# Antibody Fv variants against a PIN domain-containing protein

Target, a PIN domain-containing protein from Cyanophyceae: MRRVFADTGYWVALLNPKDELHQKARDISKQMDSLYIFTSEMVLAEVLNDFSKRGAFFRQAAIELIESLYNHPNVTVIQQPDYRVWVKQP

Starting Fv, numbered sequentially along each chain: VH: EVQLVESGGGLVQPGKSLKLSCEASGFTFSHFDMHWVRQAPGRGLESVAYIDSGGRSIKYADAVKGRFTVSRDNAKNLLFLQMNILKSEDTAMYYCARFLIFSSYWGQGTMVTVSS VL: DIQMTQSPSSLPASLGDRVTINCQASQDIDDLLNWYQQKPGKAPKLLIYYADNLADGVPSRFSGSGSGRDSSFTISSLESEDIGSYYCQQIYALPVTFGPGTKLEIK

All structures were computed rather than measured, so every effect on binding is a prediction.

## VH D to N at position 33, VL Y to F at position 50

VH D33 lay against target Q60 and hydrogen-bonded to it, while VL Y50 rested on target P17 and K18. Predicted binding after these swaps was far weaker than for the starting design.

The variant could not be placed reliably on the target. The lost charge or hydroxyl may have mattered, but their effects could not be separated.

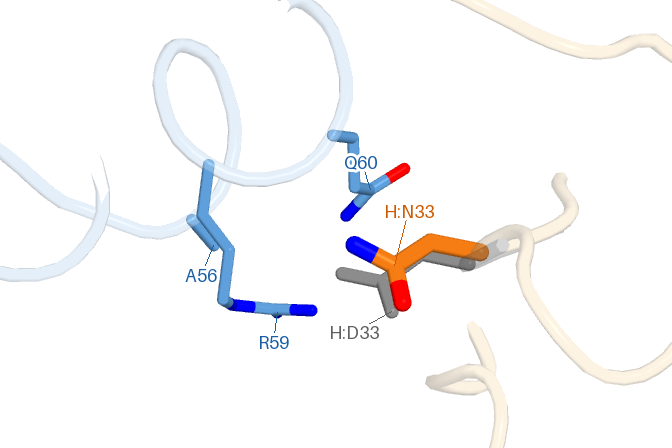
VH D to N at position 33, overlaid on the earlier pose, with the old side chain gray, the new one orange and target A56, R59 and Q60 blue. The close-ups each come from a single predicted structure, whose polar contacts are dashed; a bond that most other predictions lack is treated as absent in the text.

## VH T to N at position 28, VH F to L at position 102

VH T28 hydrogen-bonded to target E67, and VH F102 sat against target L15 and A61. Introducing both swaps improved predicted binding, making this the best design so far.

VH N28 only grazed target E67, but VH L102 nestled against target L15 and P17, and VL Y49 gained packing with target H22. Leucine may have fitted this nonpolar patch well enough to outweigh the lost hydrogen bond.

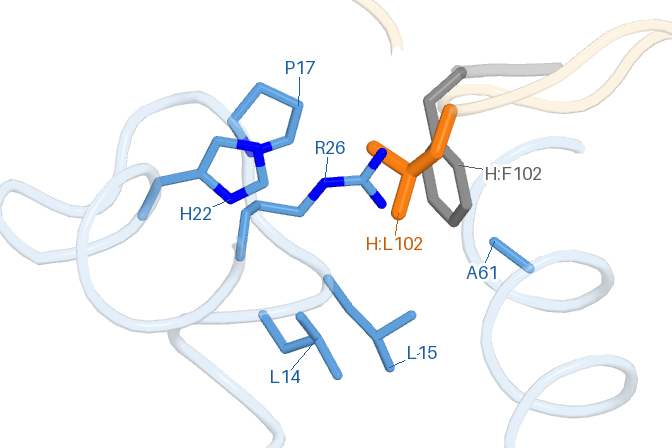
VH F to L at position 102, with target L14, L15, P17, H22, R26 and A61.

## VH N to T at position 28, VH L to S at position 100, VL V to T at position 96

VH N28 and VL V96 brushed target E67 and F57, respectively, while VH L100 leaned on target Q60 and E64. Modeled together, the swaps appeared to enhance binding, and all three were carried forward.

The restored VH T28 regained its hydrogen bond, and VL T96 still only brushed target F57. VH S100 fitted against target Q60 and A61 and hydrogen-bonded to E64, while VH D33 gained a salt bridge to target R59. Offering hydroxyls to two acidic residues on the target helix plausibly helped.

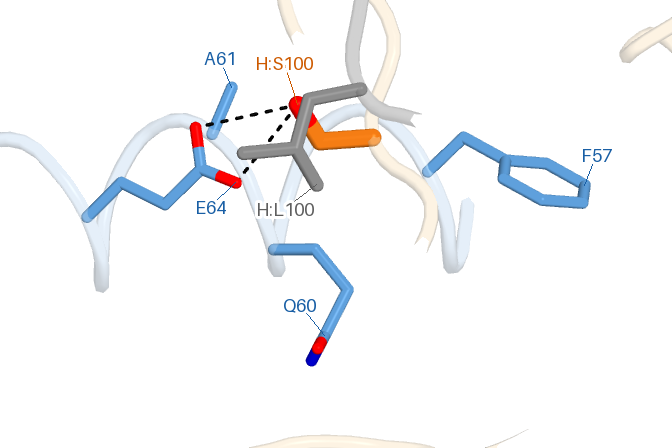
VH L to S at position 100, with target F57, Q60, A61 and E64.

## VH D to H at position 33, VL Y to F at position 50

VH D33 paired with target R59 and held Q60 through packing and a backbone hydrogen bond. VL Y50 covered target P17, K18 and F58. After these swaps, predicted binding fell far below the best design so far.

No dependable pose emerged. Removing the acid near target R59 was a possible cause, but the VL Y50 hydroxyl had again been removed with it.

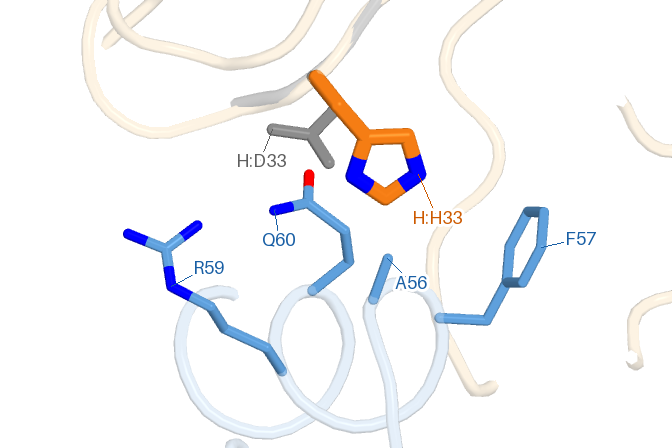
VH D to H at position 33, overlaid on the earlier pose, with target A56, F57, R59 and Q60.

## VH H to R at position 31, VL P to L at position 95

VH H31 hydrogen-bonded to target E67, whereas VL P95 had no lasting target contact. Introducing the pair brought an improvement in predicted binding, and both swaps were kept.

VH R31 only skimmed target R59, Q60, I63 and E67, and VL L95 did not engage the target. VH L102 also lost packing with target P17 and A61. The contacts did not explain the gain.

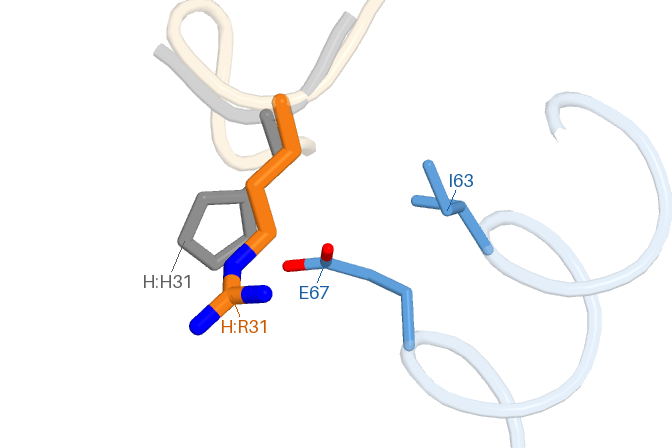
VH H to R at position 31, with target I63 and E67.

## VH L to D at position 102, VL Y to M at position 50, VL I to M at position 91

VH L102 touched target L15, VL Y50 covered target P17, K18 and F58, and VL I91 met target F57. In the model, these swaps appeared to impair binding severely, and they were dropped.

Both methionines retained the old packing partners, and VL M50 added a backbone hydrogen bond with target K18. However, VH D102 disengaged and the pose shifted, bringing VH D33 near the like-charged target E64 and breaking the hydrogen bonds of VH T28. Placing a charge at a nonpolar patch probably contributed.

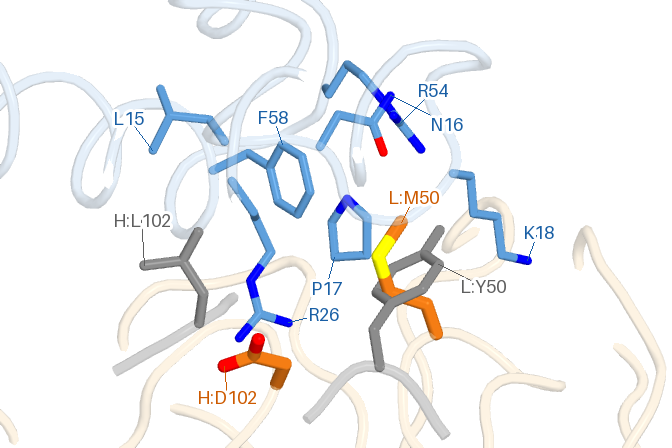
VL Y to M at position 50 and VH L to D at position 102, with target residues including L15, P17, K18 and F58.

## VH S to N at position 57, VL I to L at position 91

VH S57 made no persistent target contact, and VL I91 rested on target F57. Predicted binding after the swaps was about unchanged, so neither was kept.

VH N57 remained unengaged, and VL L91 took over the contact with target F57. A similarly sized nonpolar side chain apparently served that ring about as well.

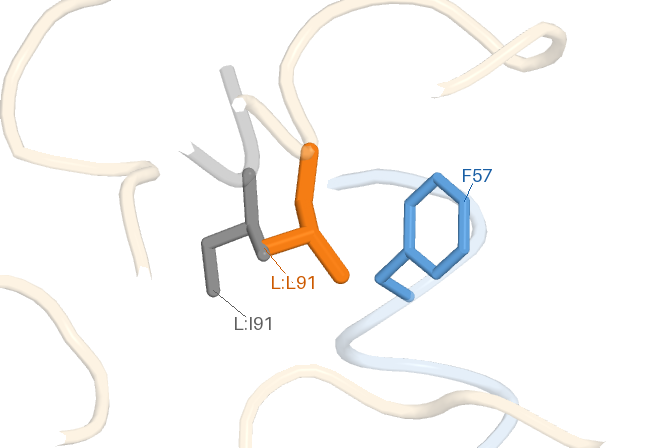
VL I to L at position 91, with target F57.

## VH S to T at position 100, VH I to W at position 101

VH S100 touched target Q60 and A61 and hydrogen-bonded to E64. VH I101 lay against target F57 and F58, with a backbone-to-backbone hydrogen bond to F57. Introducing these swaps caused a steep decline in predicted binding, and they were discarded.

VH T100 met target Q60, A61 and E64, and VH W101 spread across target L15, P17, F57, F58 and A61, but both hydrogen bonds disappeared. The extra bulk likely kept the loop from seating precisely, despite the broader contact.

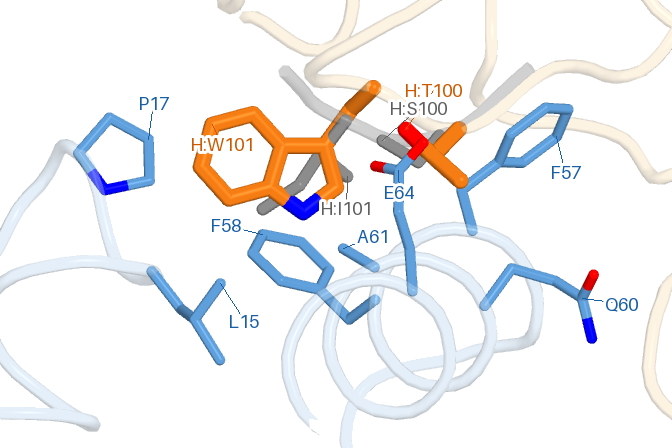
VH I to W at position 101 and S to T at position 100, with target residues including F57, F58, Q60 and E64.

## VH F to S at position 32, VL T to H at position 96

VH F32 pressed against target I63 and E64, and VL T96 against target F57. The modeled pair appeared to weaken binding greatly and was not retained.

The pose was too uncertain to assign contacts. Lost aromatic packing on the helix or crowding around target F57 could have been responsible.

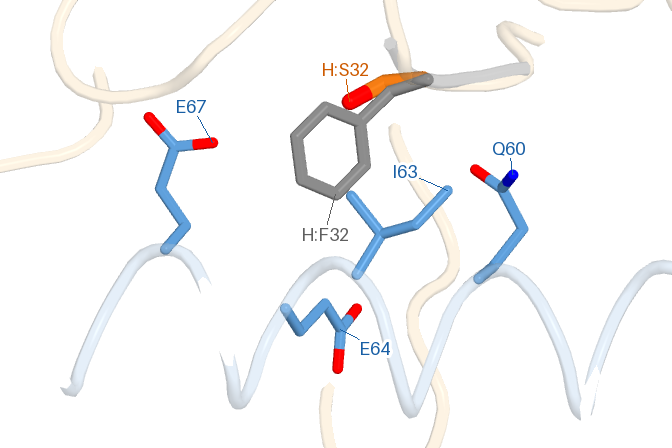
VH F to S at position 32, overlaid on the earlier pose, with target Q60, I63, E64 and E67.

## VH D to E at position 33, VH S to Q at position 100

Both old residues touched target Q60, VH D33 with a backbone hydrogen bond. VH S100 also met target A61 and hydrogen-bonded to E64. Predicted binding after these swaps was sharply reduced, leaving the best design so far in place.

No reliable bound arrangement was found. Both side chains grew longer while staying polar, which suggested that space around target Q60 was limited.

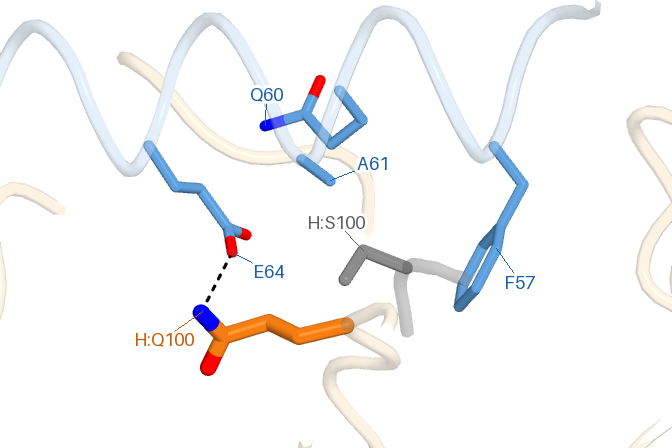
VH S to Q at position 100, with target F57, Q60, A61 and E64.

## VH F to Y at position 32, VL Y to R at position 49

VH F32 contacted target I63 and E64, while the framework residue VL Y49 lay on target P17 and hydrogen-bonded to H22. Introducing both swaps gave essentially no shift in predicted binding, and neither was adopted.

VH Y32 added packing and a hydrogen bond with target E67. VL R49 lost the tyrosine's contacts and put a positive charge near target R26. A gain and a loss may have canceled.

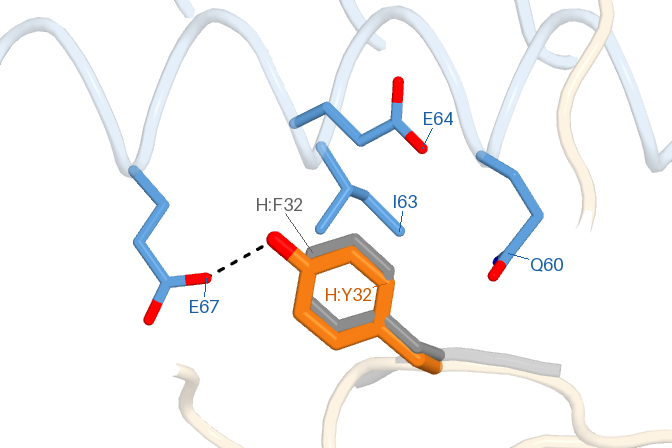
VH F to Y at position 32, with target Q60, I63, E64 and E67.

## VH S to F at position 103, VL D to S at position 56

VH S103 hydrogen-bonded to target E64, and VL D56 formed a salt bridge with target R26. As modeled, the swaps appeared to impair binding heavily and were set aside.

VH F103 merely lay against target E64, and VL S56 scarcely reached target R26. Two charged target residues had each lost a polar partner, which probably accounted for the drop.

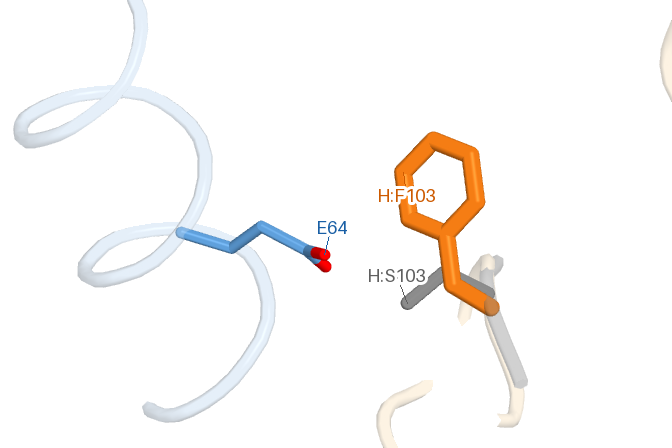
VH S to F at position 103, with target E64.

## VH F to S at position 32, VL I to G at position 91

VH F32 covered target I63 and E64, and VL I91 flanked target F57. Binding after these swaps was predicted to be much weaker, so both were dropped.

VH S32 hydrogen-bonded to target Q60, and the backbone of VL G91 to that of target A56 and F57. These bonds apparently could not replace the packing of two large nonpolar side chains.

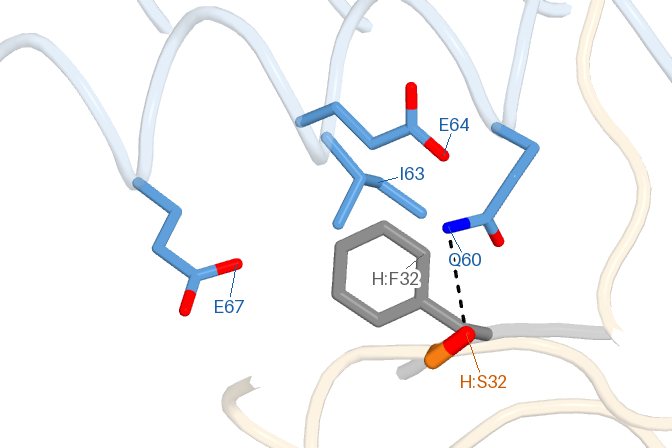
VH F to S at position 32, with target Q60, I63, E64 and E67.

## VH S to N at position 53, VL A to E at position 55, VL A to D at position 93

VH S53 grazed target R59, VL A93 grazed target F57, and VL A55 had no consistent contact. Introducing the three swaps lowered predicted binding, and none was kept.

VH N53 and VL D93 made the same faint contacts, while VL E55 just reached target R26. An acid near the target F57 ring may have been unfavorable, but the contacts gave no clear cause.

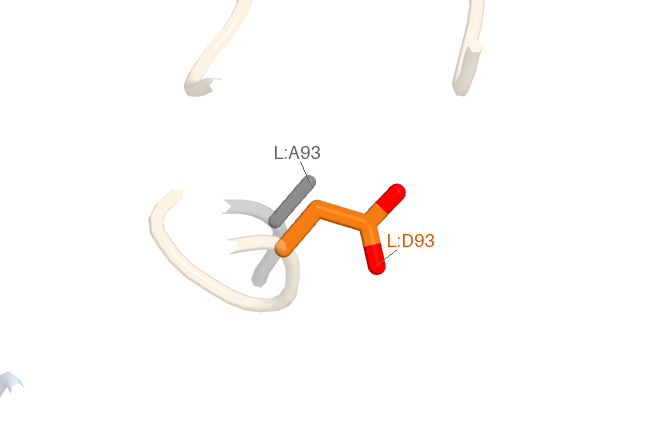
VL A to D at position 93, with no target residue near enough to draw.

## VH F to Y at position 32, VH F to Q at position 99, VL Y to T at position 49

VH F32 met target I63 and E64, VH F99 met target F57, and VL Y49 engaged target P17 and H22. Modeling these swaps appeared to leave binding about the same, and the best design so far stood.

VH Y32 again hydrogen-bonded to target E67, VH Q99 still lay against target F57, and VL T49 lost contact. The new bond may have offset that loss, or these changes may each have mattered little.

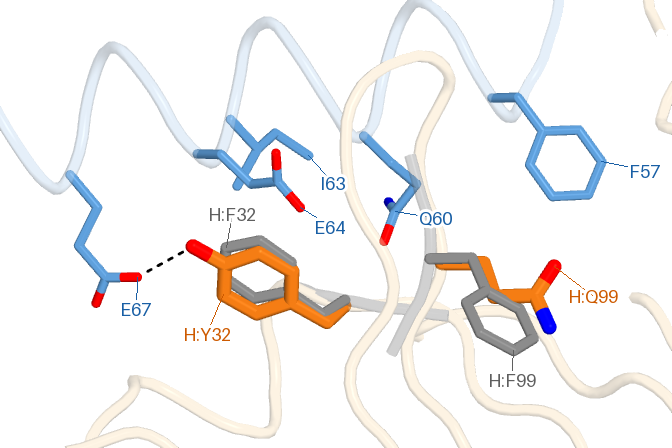
VH F to Y at position 32 and F to Q at position 99, with target F57, Q60, I63, E64 and E67.

## The final design and what the predictions favored

The best design overall carried VH R31, S100 and L102 with VL L95 and T96. Its interface was modeled with confidence, and its predicted binding was far better than at the start.

Final Fv: VH: EVQLVESGGGLVQPGKSLKLSCEASGFTFSRFDMHWVRQAPGRGLESVAYIDSGGRSIKYADAVKGRFTVSRDNAKNLLFLQMNILKSEDTAMYYCARFSILSSYWGQGTMVTVSS VL: DIQMTQSPSSLPASLGDRVTINCQASQDIDDLLNWYQQKPGKAPKLLIYYADNLADGVPSRFSGSGSGRDSSFTISSLESEDIGSYYCQQIYALLTTFGPGTKLEIK

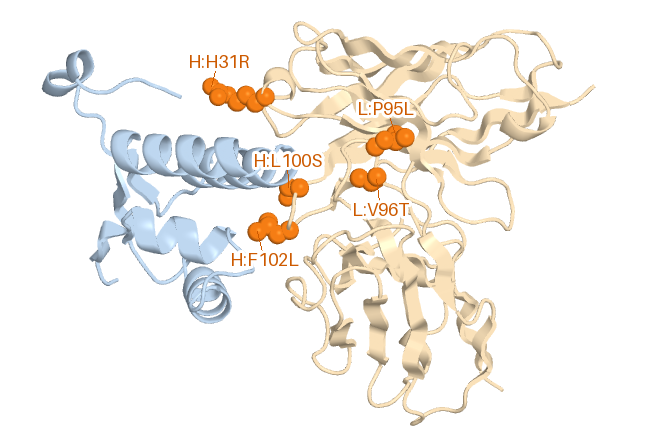
The whole final complex, with the target pale blue, the binder pale orange and side chains that differ from the start as orange spheres.

The predictions favored nonpolar packing around target F57 and F58, supplied partly by VH I101 and isoleucine or leucine at VL position 91. Nearby, they favored VH L102 on target L15 and VL Y50 on target P17 and K18.

Along the target helix from Q60 to E67, they favored an aromatic ring at VH position 32, aspartate at 33, and small hydroxyl-bearing side chains at 28, 100 and 103. Salt bridges from VH R98, VL D31 and VL D56 to target E64, K18 and R26, respectively, completed the interface.

Because swaps always came in groups, the changes to avoid were inferred from combinations. The poorest predictions accompanied replacing VH D33, enlarging VH positions 100, 101 or 103, putting an acid at VH position 102, shrinking VH F32 or VL I91, and removing the charge of VL D56.